Student: The target is the CRISPR-associated endonuclease Cas1 from Porphyromonas.

Target sequence: MPSVMEAQMRLSEEKKREFILTLIKNKVRNQGKLLRYYHKYYRHDKELKEPLSNAIAELKQLEGIPIAEGNSLADFRQHAMLHEARCAQVYWRAFALLVHRSGHEFEGREHKGAEGLVNQMLNYGYAILRSYVMKTIDLWQLNPNIGILHSTQDNKPALCFDLMEQYRAFVVDRSILALLAKGEDVGQNNKGLLDMPTRSRIISKINERWFATEYYRSGEKLFSDIMKLQTKDVRAFCCGKVKRIKFYTPKW

Starting minibinder: MKKKFLILFKFILQVLAEMEEQTKEAEEDFDEDDEDDEDFGDDDVIFDDEDYKLFFENAVRLALRASQ

Co-folded model of the target and the binder:
């Protein structure tokens, strides 16, 4: 009787490759969809129309480039990460244009130790998303540390980071851009950290997304239920009950 | 309405508990000198008591709005 954790550890290299490929393509596609949303939103802005269109086209071209198989799973992971990094450069450059349009500074994505306002807002939102995704992993009794795209590391929830990738654009990036586009008062305190009103606005915006409804598969569902169902699919994939994995795609 | 309110409120409290547990684990890892590990992920946020308060207050507001 294999446990869920045992099924995760026994996942074949072929299935791991499919998971990694599908996840990376899903992330890039979702990023492209978000840029298309803002291209339409800013369709009358003469300075943004062309650069956004160019970034969208570049992402579509990159999405079509195959990821080299390599001689090992480790090689394939490196190639997949390099491919994602190339797409990320295009995405964050376009994201910067949207942030600048709203009157805020953003020179590119900074992760650990970020000092800029928008990067801190993104980090805060991603931490909230991580808590939601972790809860779905716990619900289905998956081991959060056994990653597929992200390498398994001690005390790191690699699987959680894997599953977050499908949601980042529409849960967090969109929420931050919406706050900025509406001219919401956001800022840092005198210690250079997110002030309390900004934290509150991010929490509110992301929680509204969590409890919004959308059509998913066979009917209208709360986004929270969509996330639970998606993680159930991950469990079924690991346990061999489904042949292919699918990740969240917004229905825009 | 009452049922949707209770389900929503209970779930949000469970997420809050998860946030607190993740923060406790991060503080323990920091004390174990994990600073040199390269973070494959991109968040380094540690929630404090004020973040939990803000999250709880938002959960109450959402639950009340859903009950209307």
């Amino acid at each position: 009787m294999p446990s869920v954790m045992e099924a995760q550890m026994r996942l074949s290299e072929e299935k791991k490759r499919e998971f990694i490929l599908t996840l990376i393509k899903n992330k890039v596609r979702n990023q492209g969809k978000l840029l298309r949303y803002y291209h339409k939103y800013y369709r009358h802005d003469k300075e943004l129309k062309e650069p956004l269109s160019n970034a969208i086209a570049e992402l579509k071209q990159l999405e079509g480039i195959p990821i080299a198989e390599g001689n090992s799973l480790a090689d394939f992971r490196q190639h997949a990460m390099l491919h994602e990094a190339r797409c990320a450069q295009v995405y964050w450059r376009a994201f910067a244009l949207l942030v600048h349009r709203s009157g805020h500074e953003f020179e590119g994505r900074e992760h650990k130790g970020a000092e800029g306002l928008v990067n801190q807002m993104l980090n805060y939102g991603y931490a909230i998303l991580r808590s939601y995704v972790m809860k779905t992993i716990d619900l289905w009794q998956l081991n959060p540390n056994i990653g597929i795209l992200h390498s398994t590391q001690d005390n790191k929830p690699a699987l959680c980071f894997d599953l977050m990738e499908q949601y980042r654009a529409f849960v967090v990036d969109r929420s931050i851009l919406a706050l900025l586009a509406k001219g919401e008062d956001v800022g840092q305190n005198n210690k250079g950290l997110l002030d309390m009103p900004t934290r509150s606005r991010i929490i509110s915006k992301i929680n509204e997304r969590w409890f919004a409804t959308e059509y998913y598969r066979s009917g209208e569902k709360l986004f929270s239920d969509i996330m639970k169902l998606q993680t159930k699919d991950v469990r079924a994939f690991c346990c061999g009950k489904v042949k292919r994995i699918k990740f969240y795609t917004p229905k825009w | 309405m009452k049922k949707k309110f209770l389900i929503l409120f209970k779930f949000i409290l469970q997420v809050l508990a998860e946030m607190e547990e993740q923060t406790k684990e991060a503080e323990e890892d920091f004390d174990e000198d994990d600073e040199d590990d390269e973070d494959f992920g991109d968040d380094d946020v540690i929630f404090d008591d004020e973040d939990y308060k803000l999250f709880f207050e938002n959960a109450v507001r959402l639950a009340l709005r859903a009950s209307q």

Tutor: All the structures and binding outcomes here are computed predictions, not measurements.

Student: What do Asp43His and Asp48Ile do to the starting binder?

Tutor: They make it far less likely to bind, by the model. These loop aspartates form salt bridges with the target's Arg130 and Arg199, respectively. The variant cannot be placed reliably, but removing negative charges that face arginines is a plausible cause.

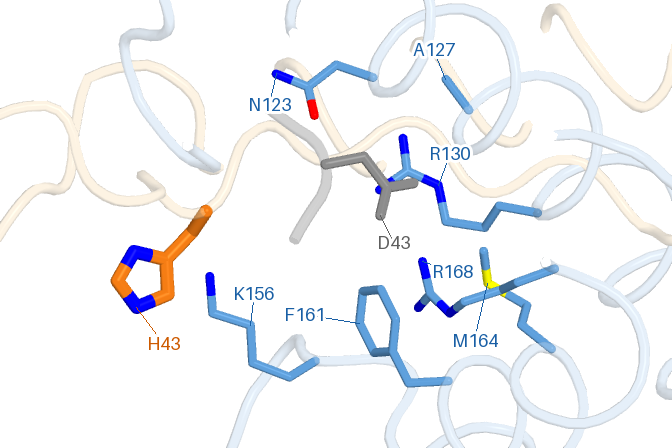
Asp43His is overlaid on the earlier pose near Cas1 Arg130 and Phe161, with the old side chain gray, the new one orange and target residues blue. Throughout, dashed lines are the polar contacts of just the one model drawn; the text goes by what most predictions agree on, which may be fewer bonds.

Student: What about Asp44Leu with Asp51Gln?

Tutor: Predicted binding is less likely. In the parent sequence, Asp44 touches the target's Lys112 and Gly113, while Asp51 hydrogen-bonds to Cas1 Tyr124 and pairs with its Arg199. Glutamine cannot keep that salt bridge, which may matter, though the new pose is uncertain.

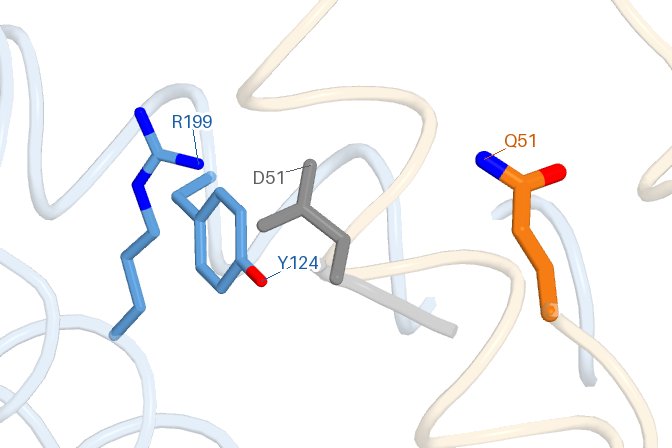
Asp51Gln is overlaid on the earlier pose beside Cas1 Tyr124 and Arg199.

Student: And Phe40Trp with Phe47Met?

Tutor: The model rates this design far less likely to bind. In the binder's loop, Phe40 rests on Cas1 His150, and Phe47 covers Cas1 Tyr124, Ala127 and Ile128. Either replacement could spoil the fit, but there is no dependable structure to show how.

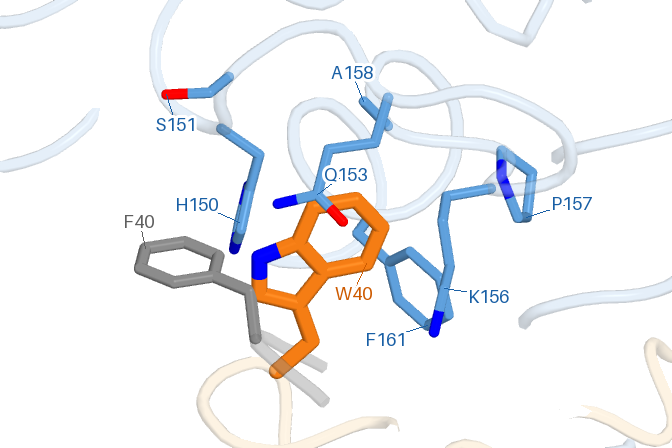
Phe40Trp is shown with Cas1 His150, Gln153 and Phe161.

Student: How does Leu8Tyr fare?

Tutor: It is far more likely to bind, by the model, and becomes the parent sequence. Leucine, in the binder's first helix, contacts the target's Phe211; tyrosine also reaches its Leu222. The larger ring probably covers this hydrophobic patch better. The binder's Glu18 also gains a salt bridge to Cas1 Lys135.

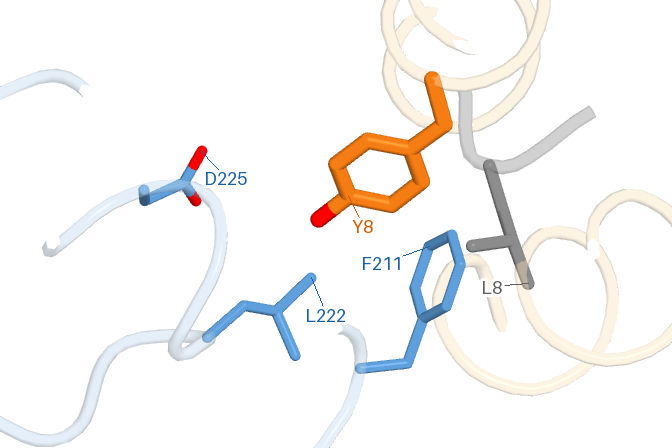
Leu8Tyr appears beside Cas1 Phe211, Leu222 and Asp225.

Student: What happens with Gln22Leu and Asp39Glu?

Tutor: Binding becomes far less likely in the prediction. The binder's Gln22 hydrogen-bonds to Cas1 Ser131, which leucine only grazes. Loop position 39 trades faint contacts for packing against Cas1 Met81, and the binder's Tyr8 loses Cas1 Leu222. The missing hydrogen bond may contribute, but the replacements' effects cannot be separated.

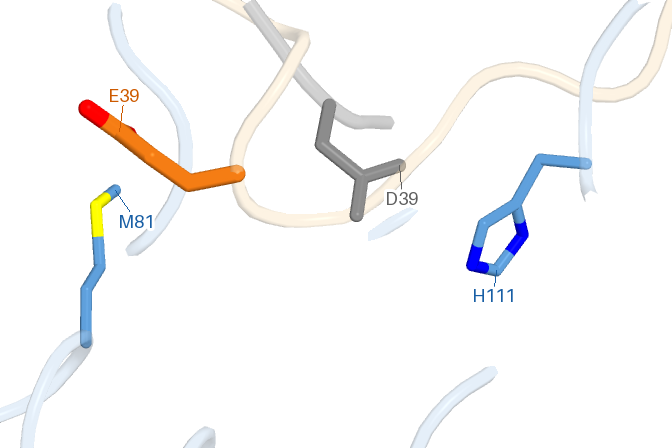
Asp39Glu is drawn with Cas1 Met81 and His111.

Student: And Glu18Met plus Phe47Tyr?

Tutor: That pair is far less likely to bind, by the model. Methionine removes a like-charge approach to the target's Asp138 but sacrifices the bridge to its Lys135. Tyrosine hydrogen-bonds to the backbone of Cas1 Ile128 but stops packing against that residue and neighbouring Ala127. Either trade could be costly.

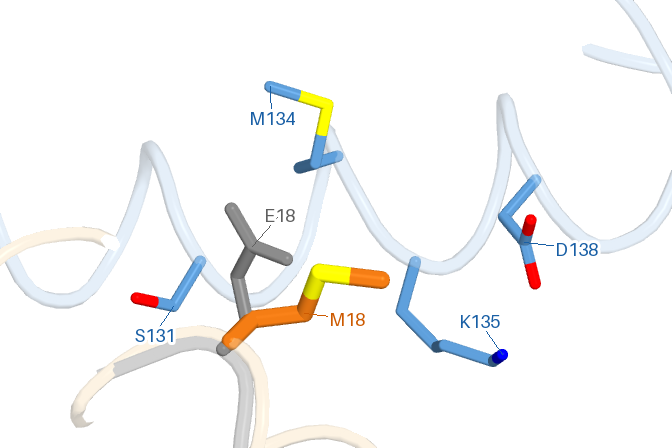
Glu18Met is shown among Cas1 Met134, Lys135 and Asp138.

Student: What does Phe47Leu do alone?

Tutor: It leaves predicted binding less likely. Leucine touches the same Cas1 residues, Tyr124, Ala127 and Ile128, but the pose shifts and the binder's Tyr8 and Phe11 lose some partners. Together with the methionine and tyrosine designs, this suggests the patch suits a flat, wholly nonpolar ring.

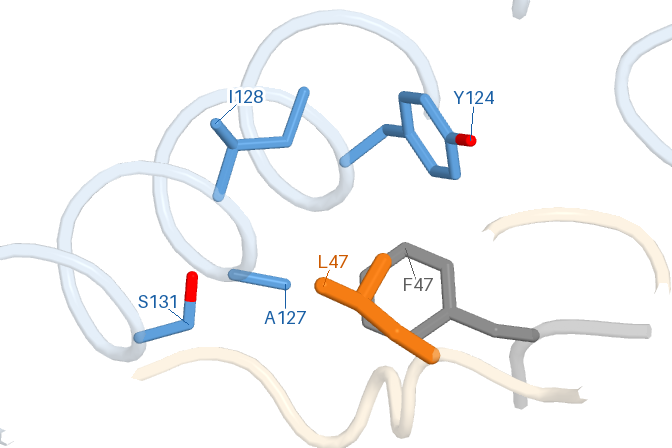
Phe47Leu appears with Cas1 Tyr124, Ala127 and Ile128.

Student: How about Asn58Tyr and Ala63Leu, in the second helix?

Tutor: By the model, they make binding far less likely. Tyrosine lacks asparagine's hydrogen bond to Cas1 Asn207 and contact with Cas1 Ile203, while leucine loses alanine's contact with Cas1 Phe211. There may be too little room for larger side chains.

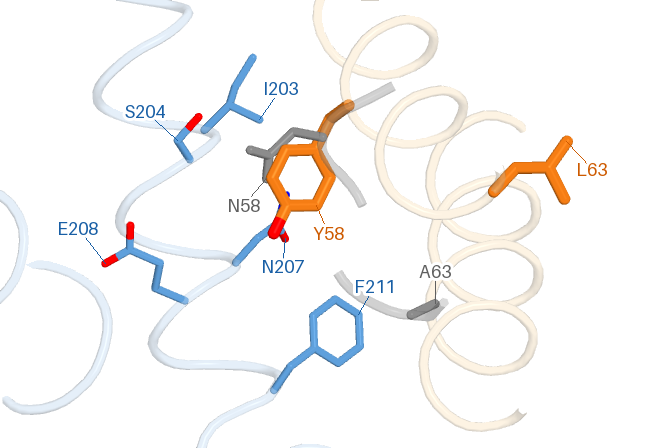
Asn58Tyr and Ala63Leu are shown with Cas1 Ile203, Asn207 and Phe211.

Student: And Asp42Ile with Val45Leu, in the loop?

Tutor: This design is predicted to be far less likely to bind. Isoleucine settles against the target's Tyr126, Ala127 and Arg130, whereas aspartate makes only glancing contacts. Leucine, however, loses valine's contact with Cas1 Asn123, and the binder's Glu18 loses its salt bridge. The added packing apparently does not compensate.

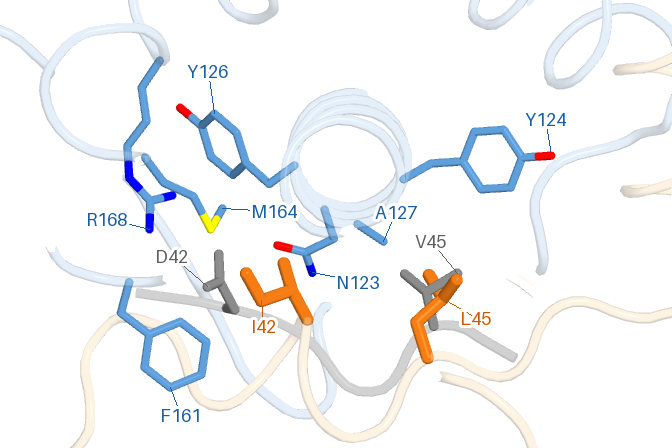
Asp42Ile and Val45Leu appear near Cas1 Asn123, Tyr126 and Ala127.

Student: What comes of Phe55Leu?

Tutor: Modelled binding is far less likely. From the second helix, phenylalanine spans the target's Tyr132, Ile203 and Asn207; leucine reaches only Ile203. The binder's Gln22 also loses its hydrogen bond. The ring seems necessary to fill this space between target helices.

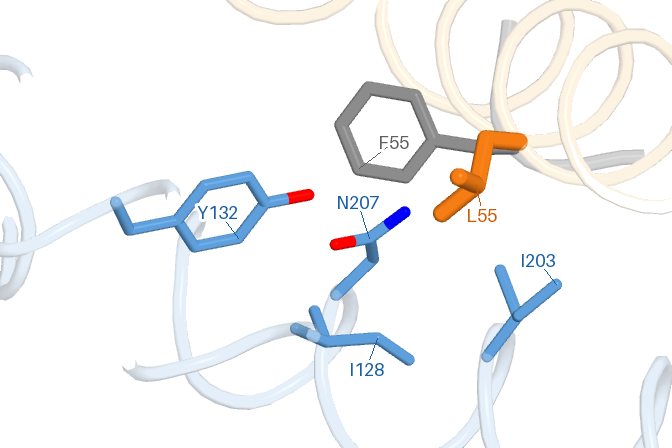
Phe55Leu is drawn among Cas1 Tyr132, Ile203 and Asn207.

Student: What about Asn58Ser with Leu62Glu?

Tutor: The design is more likely to bind, by the model, and both replacements join Tyr8 in the parent sequence. Serine gives up some packing but keeps the hydrogen bond to Cas1 Asn207. Glutamate retains leucine's contacts with Cas1 Asn207, Glu208 and Phe211, despite sharing Glu208's charge. The binder's Phe11 and Phe55 adjust their packing, but these contacts do not clearly explain the gain.

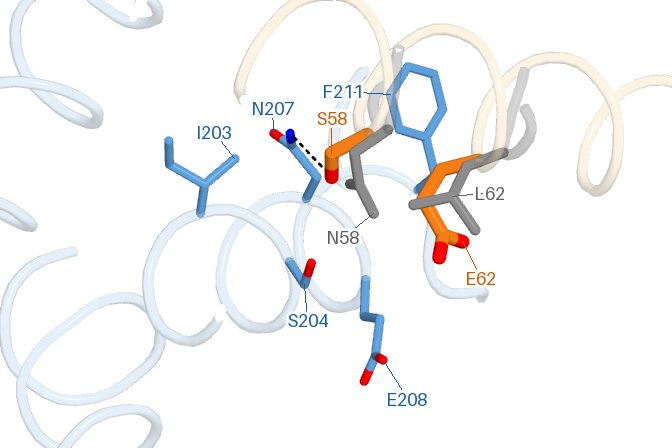
Leu62Glu and Asn58Ser are shown with Cas1 Asn207, Glu208 and Phe211.

Student: And Glu38Pro with Asp39Ala?

Tutor: The predicted likelihood of binding is about the same, so the parent sequence stays. Proline loses a faint contact with Cas1 His111, and alanine brushes Cas1 His150 and Glu165 where aspartate has no steady partner. Both loop positions look peripheral.

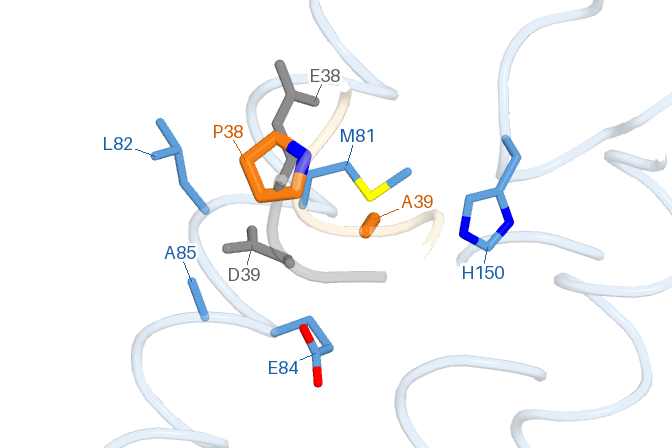
Asp39Ala and Glu38Pro appear with Cas1 Met81 and His150.

Student: How do Phe11Val and Asp37Gly fare?

Tutor: The model finds binding less likely. Phenylalanine, in the first helix, contacts the target's Tyr132, Lys135, Thr136, Trp210 and Lys228; valine keeps only Trp210. In the loop, glycine loses aspartate's salt bridge to Cas1 Lys112 and backbone hydrogen bond to Cas1 His111. Either loss could matter.

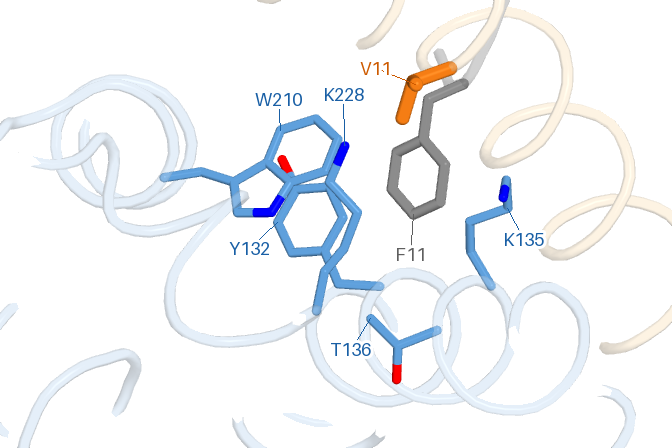
Phe11Val is shown among Cas1 Tyr132, Trp210 and Lys228.

Student: What about Asp37Asn by itself?

Tutor: It is about as likely to bind, by the model, and is not kept. Asparagine also loses the links to Cas1 His111 and Lys112, merely brushing its Lys156. That points toward Phe11Val as the previous design's problem, although glycine could affect the loop differently.

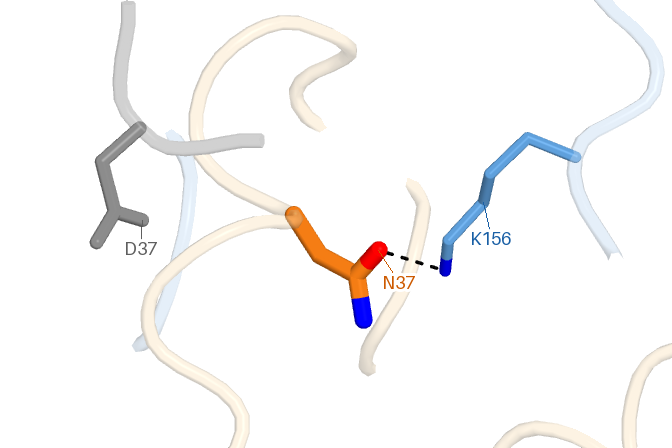
Asp37Asn appears near Cas1 Lys156, with the old binder overlaid on the new pose.

Student: And Val15Trp with Glu32Asp?

Tutor: Predicted binding is far less likely. Valine nestles against the target's Ser131, Tyr132 and Lys135, and the loop glutamate pairs with its Lys156. Tryptophan may be too bulky, or aspartate too short, but no reliable pose settles it.

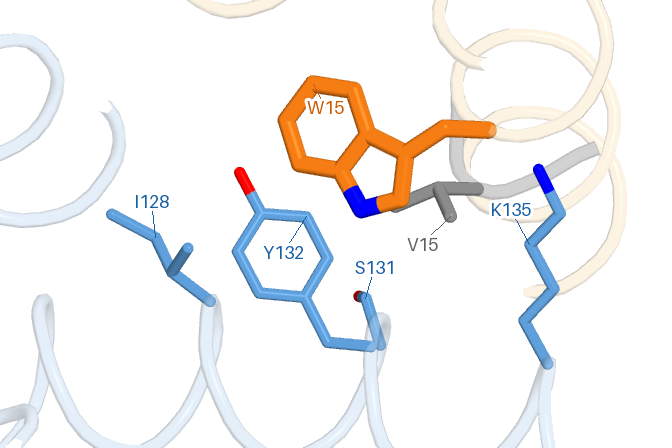
Val15Trp is drawn with Cas1 Ser131, Tyr132 and Lys135.

Student: What do Gln14Leu and Asp39Ala do?

Tutor: They leave the modelled chance of binding essentially unchanged, and neither is kept. Leucine lies against Cas1 Lys135 as glutamine does, suggesting that this contact needs no amide. Alanine, replacing an unengaged aspartate, only skims Cas1 Lys27 and Arg168.

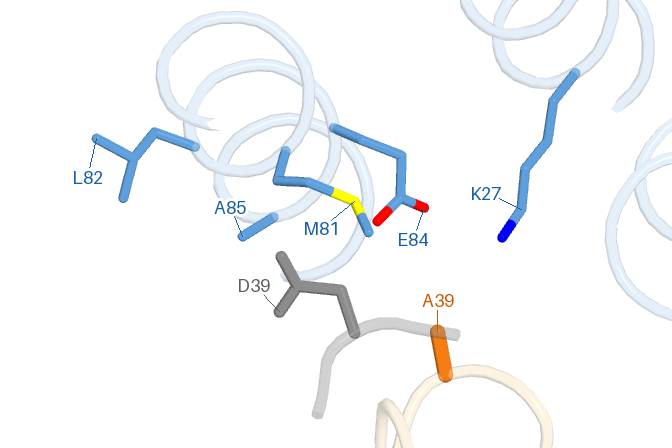
Asp39Ala is shown with Cas1 Lys27 and Met81.

Student: And Glu38Pro alone?

Tutor: By the model, it is about as likely to bind as the parent sequence, which stays. Glutamate's faint contact with Cas1 His111 disappears and seems dispensable.

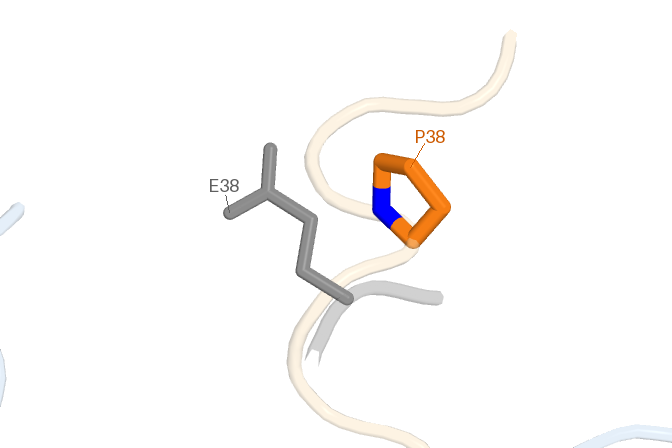
Glu38Pro is shown with the old binder overlaid on the new pose and no target residue close enough to draw.

Student: Which design is best overall?

Tutor: The one carrying Leu8Tyr, Asn58Ser and Leu62Glu. It is predicted to be far more likely to bind than the starting binder, with a confidently modelled interface.

Its sequence: MKKKFLIYFKFILQVLAEMEEQTKEAEEDFDEDDEDDEDFGDDDVIFDDEDYKLFFESAVREALRASQ

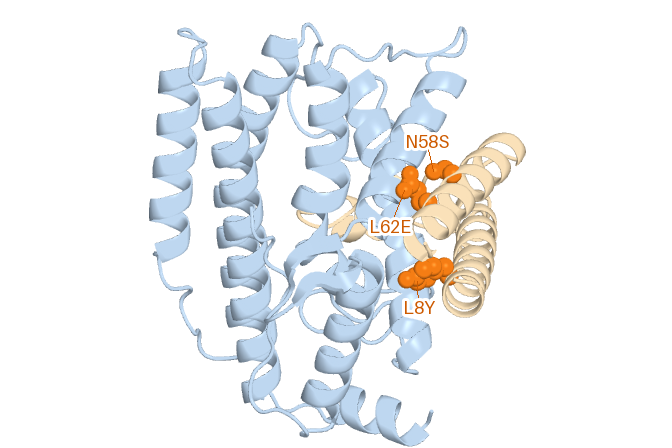
The whole complex shows Cas1 in pale blue and the binder in pale orange, with side chains that differ from the start as orange spheres.

Student: What does this target want from a binder?

Tutor: The predictions favor aromatic binder residues on the target's helical surface: Tyr8 against Phe211 and the adjoining strand's Leu222, Phe47 against Tyr124, Ala127 and Ile128, and Phe55 between Tyr132 and Ile203. Single replacements support those three, and the binder's Phe11 probably belongs with them.

Around these, they favor acidic binder residues facing basic target ones: Glu18 with Lys135, and Asp48 and Asp51 with Arg199. They also favor hydrogen bonds from binder Gln22 to Cas1 Ser131, and from a small polar residue at binder position 58 to Cas1 Asn207. This evidence comes from paired replacements, so it is less certain.

Binder positions 14 and 37 to 39 tolerate some change. The predictions argue against shrinking the aromatic anchors and, more tentatively, against removing the acids that face the target's arginines or adding bulk at binder positions 15, 45, 58 and 63.